Shaping a minibinder against an EthD domain protein

The target is an EthD domain-containing protein from Pseudomonas, possibly a single domain of a longer chain.

Target sequence: MFTVAFMFRRKPGLSRETFDALYEAHREVMTRESRGLVSYVQYPTRAVADVGGIVCNAGATTYDALSIYTYHCEADAVFTTQRVAVVEDSERFIDFSSMVTLAVNAHTVVEA

The starting design is an 87-residue minibinder: SFEETTKEISAALIFFIFQRGLADEYKREGVTIYKKDPKTGEFKPLVDLKEAFKDLKDKSAEEFVDKLKELLPELKDVLEAVKKSFQ

Folding the sequences together gives this model.
Amino acid sequence: MFTVAFMFRRKPGLSRETFDALYEAHREVMTRESRGLVSYVQYPTRAVADVGGIVCNAGATTYDALSIYTYHCEADAVFTTQRVAVVEDSERFIDFSSMVTLAVNAHTVVEA
Amino acid sequence: SFEETTKEISAALIFFIFQRGLADEYKREGVTIYKKDPKTGEFKPLVDLKEAFKDLKDKSAEEFVDKLKELLPELKDVLEAVKKSFQ
């Protein structure tokens, strides 16, 4: 198993609404184009409550999404992510200069 | 086909460029890679892959990438990663 997390901002010039729609459309692209995809979870970011809420990105940098993919192996992740259909769809909404990429390990402590 | 291979190489090339943290210096539109001019800050065409490969239509993807290594020596390590992705 190989799990990778991508955290990124929307492409400059996009509204949040357009970004959210393109991000949602990306689900179908990844379902169709992936090799060895075990799981894919999208976390579009949201505003949180006022004074009594969790303080998120109060500093200089904000992110618009966190995507977490699990593949059977790293080779499947590389093969999938470099595919023309995946790259082209990603270019519609991702600011790649903002993107943080982490290879991660999942440990489920509490299950819903 | 020549067109599909050219698109695949352009996508792989920009992917590996971005993986090296160079997204501020390069971008892709179609099968053309642009590089930021350090003097003006403007993106200028670096290579149009359709034009770069036009005389190689009967060749393998590896041979297309070898042509790019000749044209873009500053991206040699990136292009080696691209070449390996087609092996």

The binder lies against the target mainly through its first helix. Along that helix, Lys7 rests on the target's Val84 and forms a salt bridge with Glu88, while Ala11 sits against Val84 and Val87. Binder Phe15 contacts target Thr81 and Gln82, Phe16 contacts Val78, and Phe18 contacts Phe96. In the following loop, binder Ala23 meets target Phe96 and Ser97, and from the first strand Arg28 forms a salt bridge with target Glu91.

Nothing here was measured in a laboratory; the structures and the effect of every change are computed predictions. Each candidate carries one change to the binder and is compared with the template, the best design up to that point.

The first candidate, Glu4Pro, is predicted to be neutral. Neither residue keeps a steady contact with the target. Proline usually disrupts a helix, but the first turn can often accommodate it, which may explain the tolerance here. The starting design remains the template.

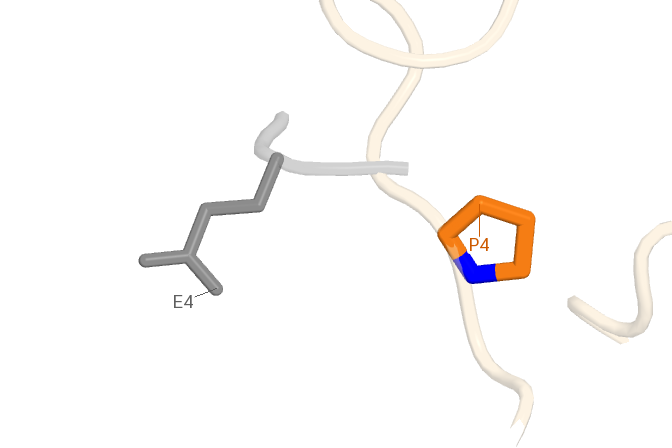
Glu4Pro, with the old binder laid onto the new pose and no target residue near enough to draw; close-ups show the old side chain in gray, the new in orange and target residues in blue. Only one of the repeated predictions is pictured each time, with dashes for its possible hydrogen bonds; the discussion ignores those that don't recur across predictions.

With Phe16Leu, the binder is predicted to bind more weakly. The phenylalanine lies against the target's Val78, whereas leucine contacts Gln82 instead. Binder Lys7 also loses its salt bridge with Glu88, and Phe15 its contact with Gln82. The smaller side chain probably cannot reach the same hydrophobic surface, and it is not kept.

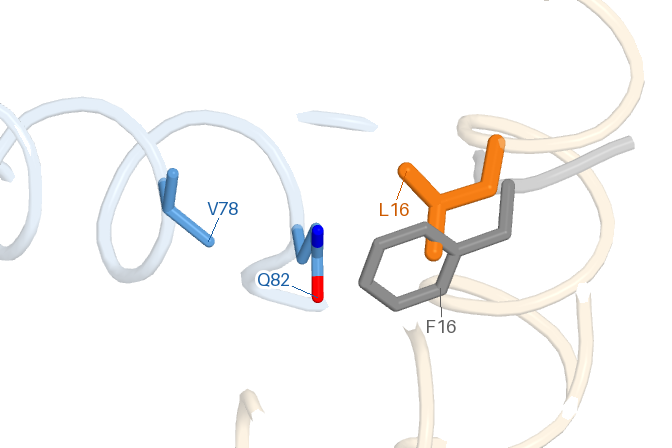
Phe16Leu beside target Val78 and Gln82.

Lys7Arg is predicted to be beneficial. Arginine does what lysine did, resting on target Val84 and pairing with Glu88, so the contacts alone do not explain the gain. Its longer reach and broad guanidinium group may suit the carboxylate better. This candidate becomes the template.

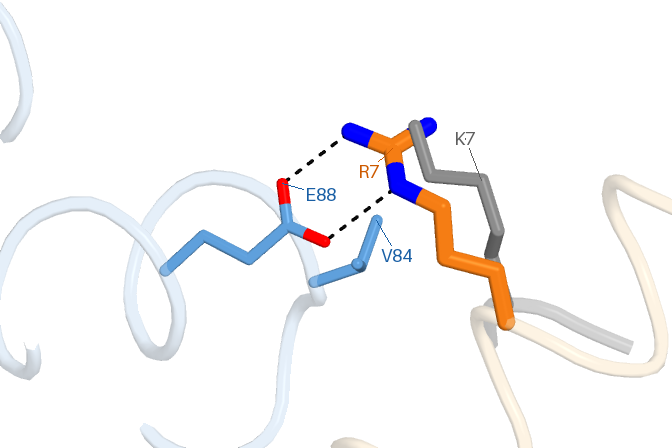
Lys7Arg with target Val84 and Glu88.

Asp24Thr, in the binder's loop, is predicted to be deleterious and is set aside. Both side chains only graze target Ser97, so the contacts offer no clear cause. Threonine branches close to the backbone, which could disfavor the shape this loop adopts.

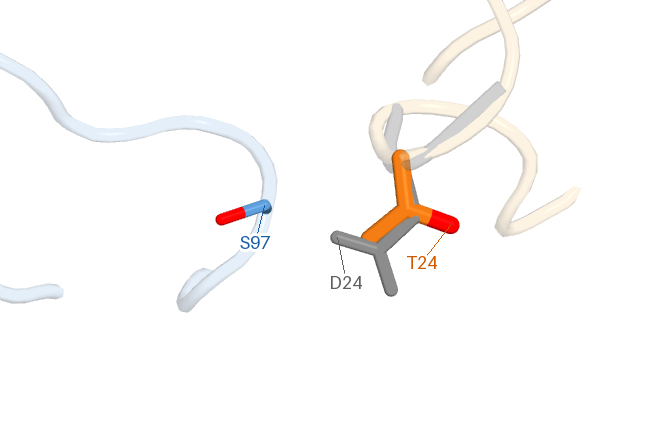
Asp24Thr near target Ser97.

Phe16Leu, now made on the template carrying Arg7, is predicted to bind more weakly. Position 16 again trades target Val78 for Gln82, and binder Phe15 lets go of Gln82. This time Phe15 picks up target Phe96, and hydrogen bonds appear from binder Gln19 to Thr101 and from binder Ser85 to Gln82. These additions apparently do not compensate, and the same result in both backgrounds suggests that the ring's contact with Val78 matters. Phe16 stays.

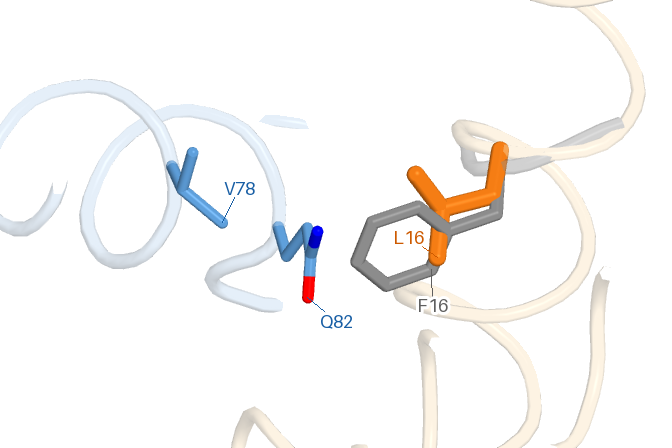
Phe16Leu in the Arg7 background, with target Val78 and Gln82.

Arg28Ala is predicted to be strongly deleterious. In the template, this arginine forms salt bridges with both Glu88 and Glu91 of the target. Alanine has neither the charge nor the reach for that role, and the candidate cannot be placed on the target with confidence. The arginine looks like an anchor and is retained.

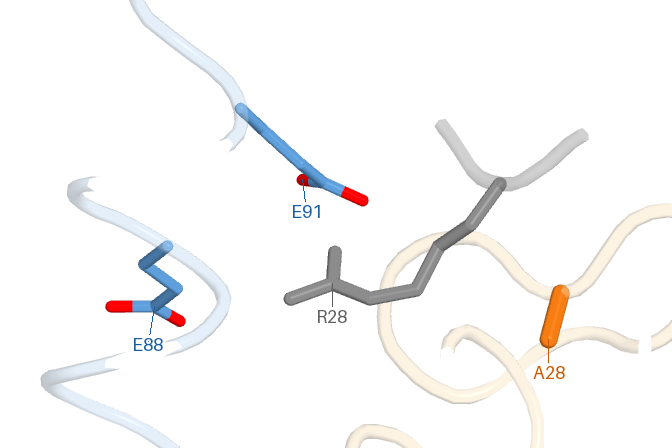
Arg28Ala with target Glu88 and Glu91.

The candidate carrying Ala23Arg is predicted to bind much more weakly. Like alanine, arginine contacts target Phe96 and Ser97, and it also lies against Met99 and hydrogen-bonds to that residue's backbone. Added contacts therefore need not mean a better interface. A long, charged side chain may be costly to fit against this partly hydrophobic surface, and the template keeps alanine.

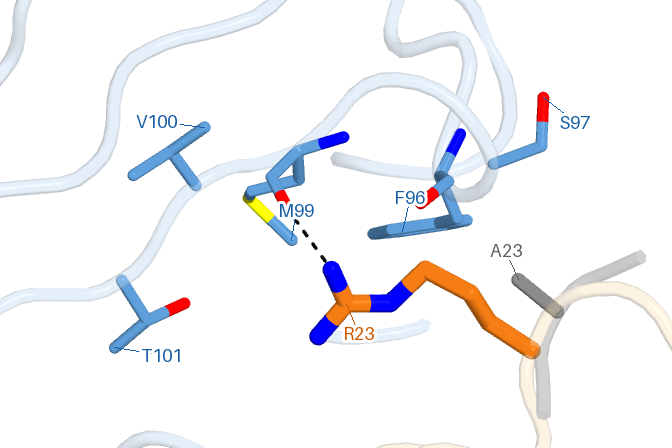
Ala23Arg with target Phe96, Ser97, Met99, Val100 and Thr101.

For Asp24Asn, the predicted effect is neutral, and the template is unchanged. Asparagine brushes target Ser97 just as aspartate does. It keeps the shape of aspartate while dropping the charge, so comparison with threonine suggests that shape matters more than charge at this loop position.

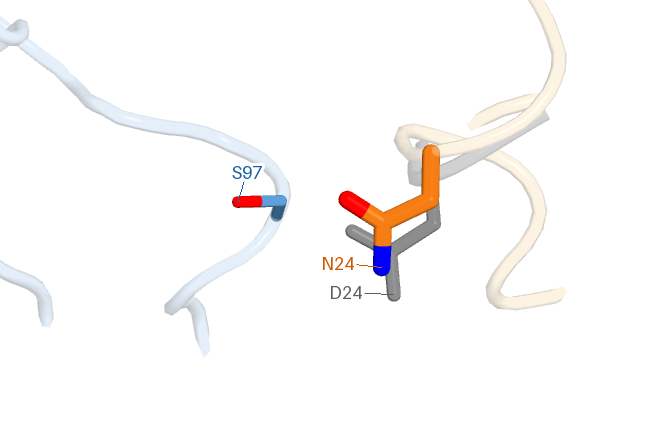
Asp24Asn near target Ser97.

Ile14Lys is predicted to weaken binding greatly and is discarded. The isoleucine makes only marginal contact with target Val87 and Glu91, yet with lysine no reliable arrangement of the complex emerges. Although a nearby glutamate might seem to invite a positive charge, the isoleucine may be supporting the binder's own fold or the hydrophobic edge of the interface.

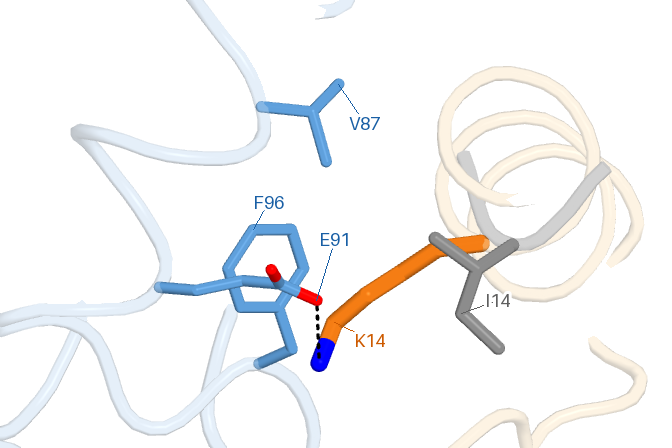
Ile14Lys with target Val87, Glu91 and Phe96.

Phe15Leu gives a candidate predicted to bind more weakly. Leucine keeps the contacts with target Thr81 and Gln82 and adds Val87, but neighboring binder Phe16 comes away from Val78. A smaller side chain plausibly fills this site less well and lets the helix settle differently. The change is not adopted.

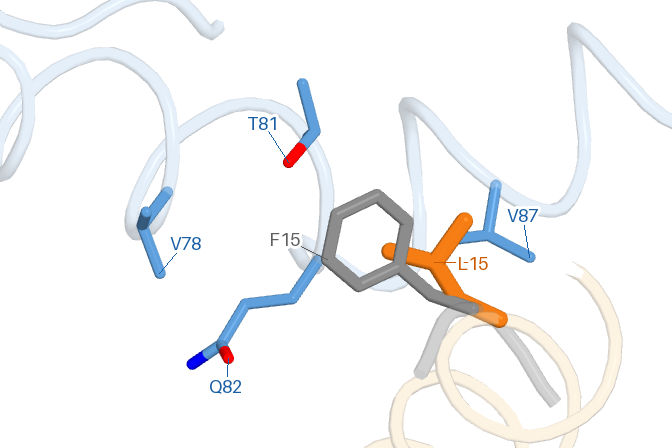
Phe15Leu among target Val78, Thr81, Gln82 and Val87.

With Ser85Thr, in the binder's fourth helix, the design is predicted to bind more tightly. Both residues lie against target Gln82, so no new partner accounts for the improvement. Threonine keeps the hydroxyl and adds a methyl group, which may make the contact snugger. The template now carries Arg7 and Thr85.

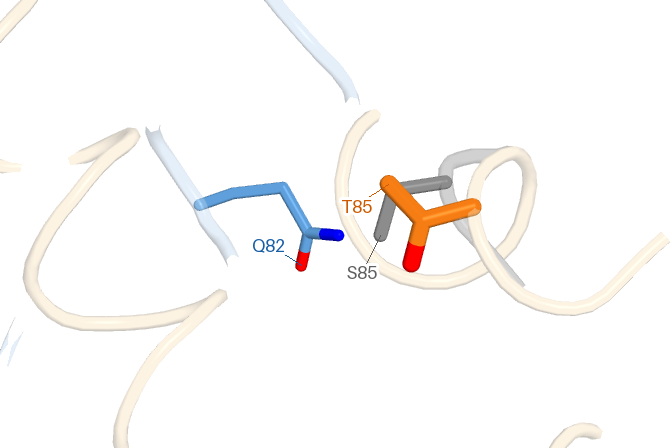
Ser85Thr beside target Gln82.

Gln19His is predicted to be deleterious. Glutamine lightly touches target Thr101, whereas histidine sits against Phe6. The flexible amide, which hydrogen-bonded to Thr101 in an earlier candidate, may suit this spot better than a shorter, stiffer imidazole side chain. Glutamine remains.

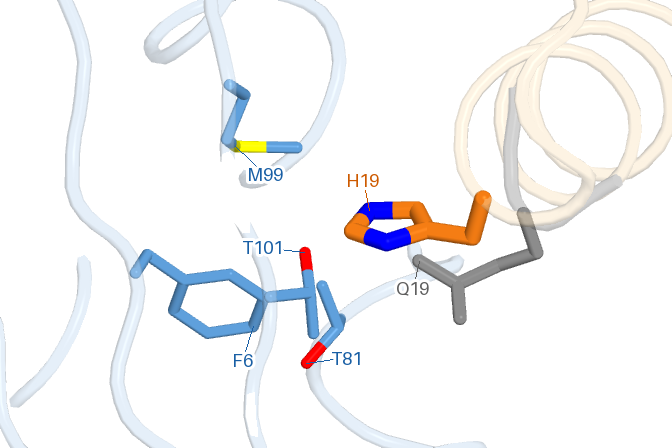
Gln19His with target Phe6, Thr81, Met99 and Thr101.

Arg28Ile is predicted to bind far more weakly. Isoleucine offers more bulk than alanine and generally suits a strand, but it cannot replace the salt bridges to target Glu88 and Glu91. The position of the binder again becomes uncertain, and the change is dropped.

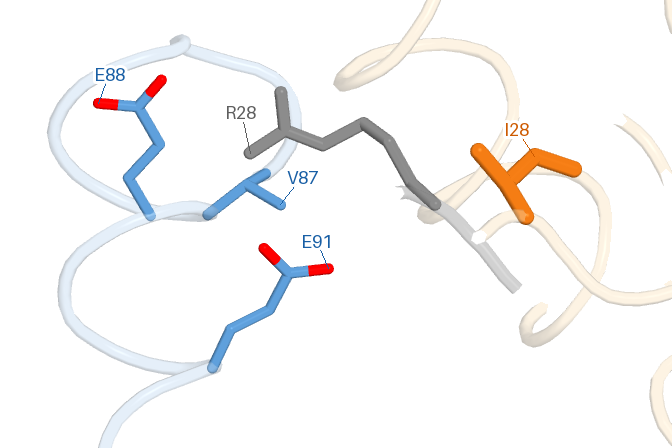
Arg28Ile with target Val87, Glu88 and Glu91.

For Arg28Lys, the prediction is strongly deleterious. Lysine preserves the positive charge, yet it yields no trustworthy model of the complex. Taken with alanine and isoleucine, this suggests that spanning target Glu88 and Glu91 takes the length and forked hydrogen-bonding head of arginine, which stays in the template.

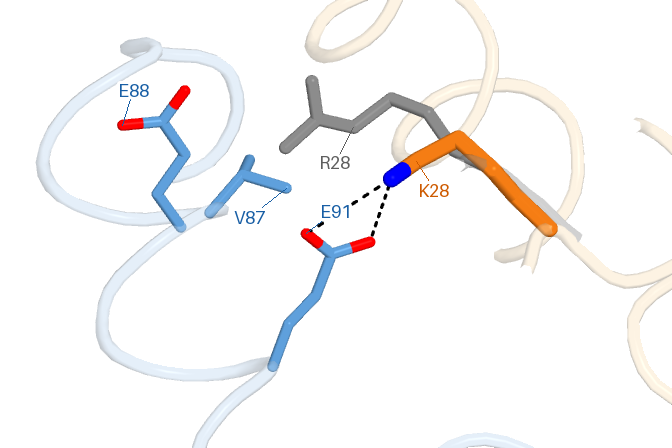
Arg28Lys with target Val87, Glu88 and Glu91.

Ala12Leu is predicted to reduce binding sharply and is not carried forward. The alanine only skims target Gln82, and with leucine the binder has no dependable placement. A light contact need not mean spare room: the larger side chain may crowd the target or the binder's own neighboring residues.

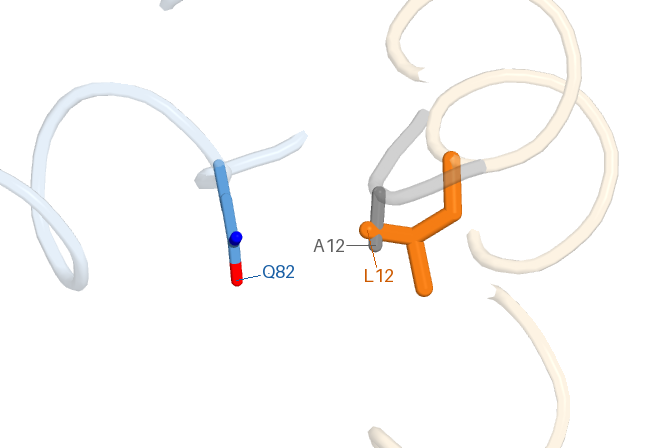
Ala12Leu near target Gln82.

The Ala11Ile candidate is predicted to bind much more weakly. Alanine's methyl group nestles against target Val84 and Val87, while the isoleucine version cannot be modelled on the target with confidence. Isoleucine matches the hydrophobic character of the valines, but its branched bulk probably holds the helices apart. Ala11 is retained.

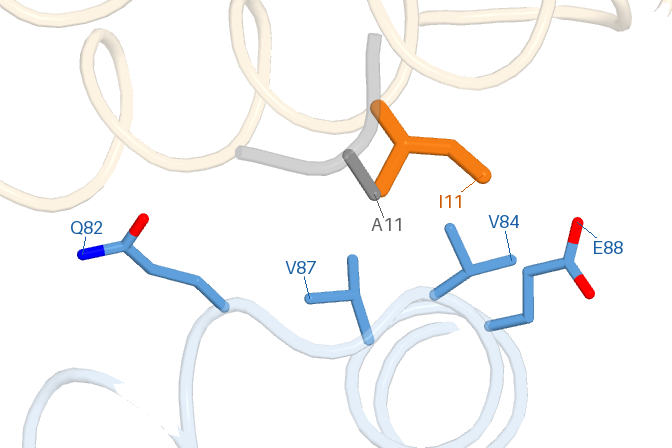
Ala11Ile with target Gln82, Val84, Val87 and Glu88.

Phe15Trp is predicted to be beneficial. Tryptophan keeps the contacts with target Thr81 and Gln82, extends to Phe6, Phe96 and Met99, and forms a hydrogen bond with Thr81. Nearby, binder Phe16 gains contact with Gln82, and Gln19 hydrogen-bonds to Thr101. The indole seems to fill a largely hydrophobic pocket while offering its NH to a polar partner, consistent with the poorer showing of the smaller leucine. Trp15 joins Arg7 and Thr85 in the template.

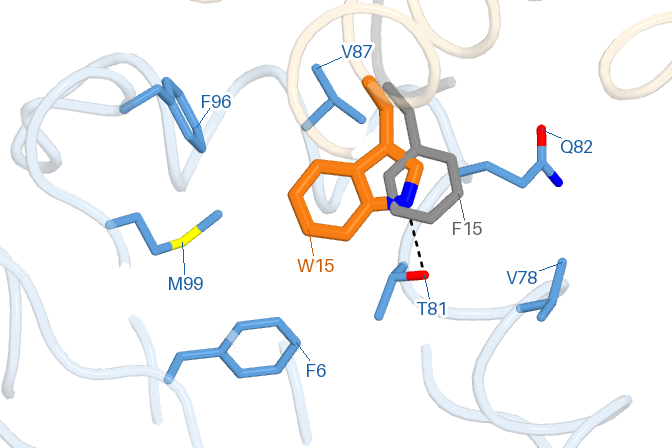
Phe15Trp among target Phe6, Val78, Thr81, Gln82, Val87, Phe96 and Met99.

With Phe18Arg, the design is predicted to bind more weakly. Arginine still contacts target Phe96 and adds a salt bridge with Glu91. However, binder Trp15 shifts toward Val78 and Val87, losing Phe6, Phe96 and its hydrogen bond with Thr81. The ring at position 18 may help keep the tryptophan seated, a role the new salt bridge does not appear to make up for. Phe18 is kept.

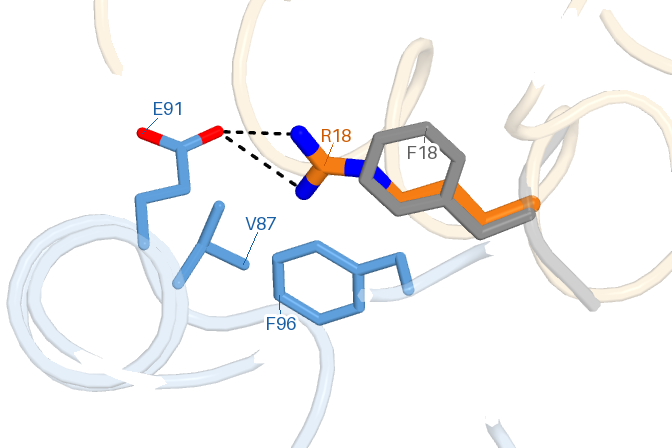
Phe18Arg with target Val87, Glu91 and Phe96.

The best design overall is therefore Lys7Arg + Phe15Trp + Ser85Thr. It is predicted to bind much more tightly than the starting design, and its interface is modelled with confidence. In that model, binder Ala12 also rests on target Gln82, and Asp24 hydrogen-bonds to Ser97.

Final sequence: SFEETTREISAALIWFIFQRGLADEYKREGVTIYKKDPKTGEFKPLVDLKEAFKDLKDKSAEEFVDKLKELLPELKDVLEAVKKTFQ

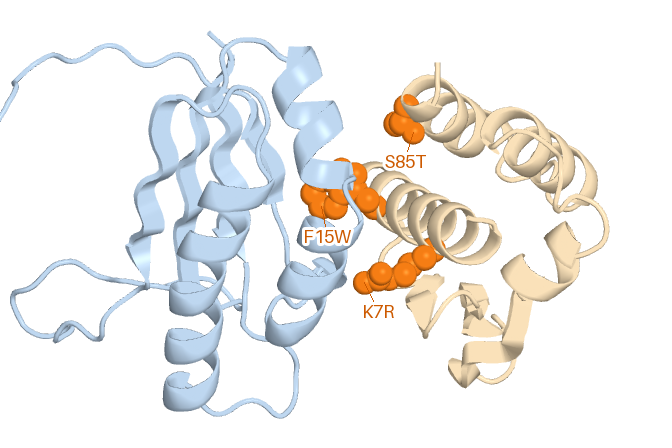
The whole final complex, with the target in pale blue, the binder in pale orange and the side chains that differ from the start as orange spheres.

For this target, the predictions favor an aromatic center with positive charge alongside it. Tryptophan at binder position 15 best suits the pocket formed by target Phe6, Thr81, Gln82, Phe96 and Met99, supported by phenylalanines at 16, against Val78, and at 18, against Phe96. The target's acidic residues favor arginine over lysine, both at binder position 7, facing Glu88, and especially at 28, spanning Glu88 and Glu91. Around the edges, the preferred binder residues are glutamine at 19 for Thr101, aspartate or asparagine at 24 beside Ser97, and threonine at 85 against Gln82.

The predictions also favor keeping small alanines at binder positions 11, 12 and 23, and the hydrophobic isoleucine at 14. They argue against shrinking the rings at 15 and 16, adding bulk where the two proteins approach closely, and introducing positive charge at 14, 18 or 23, even where it offers a new salt bridge or hydrogen bond.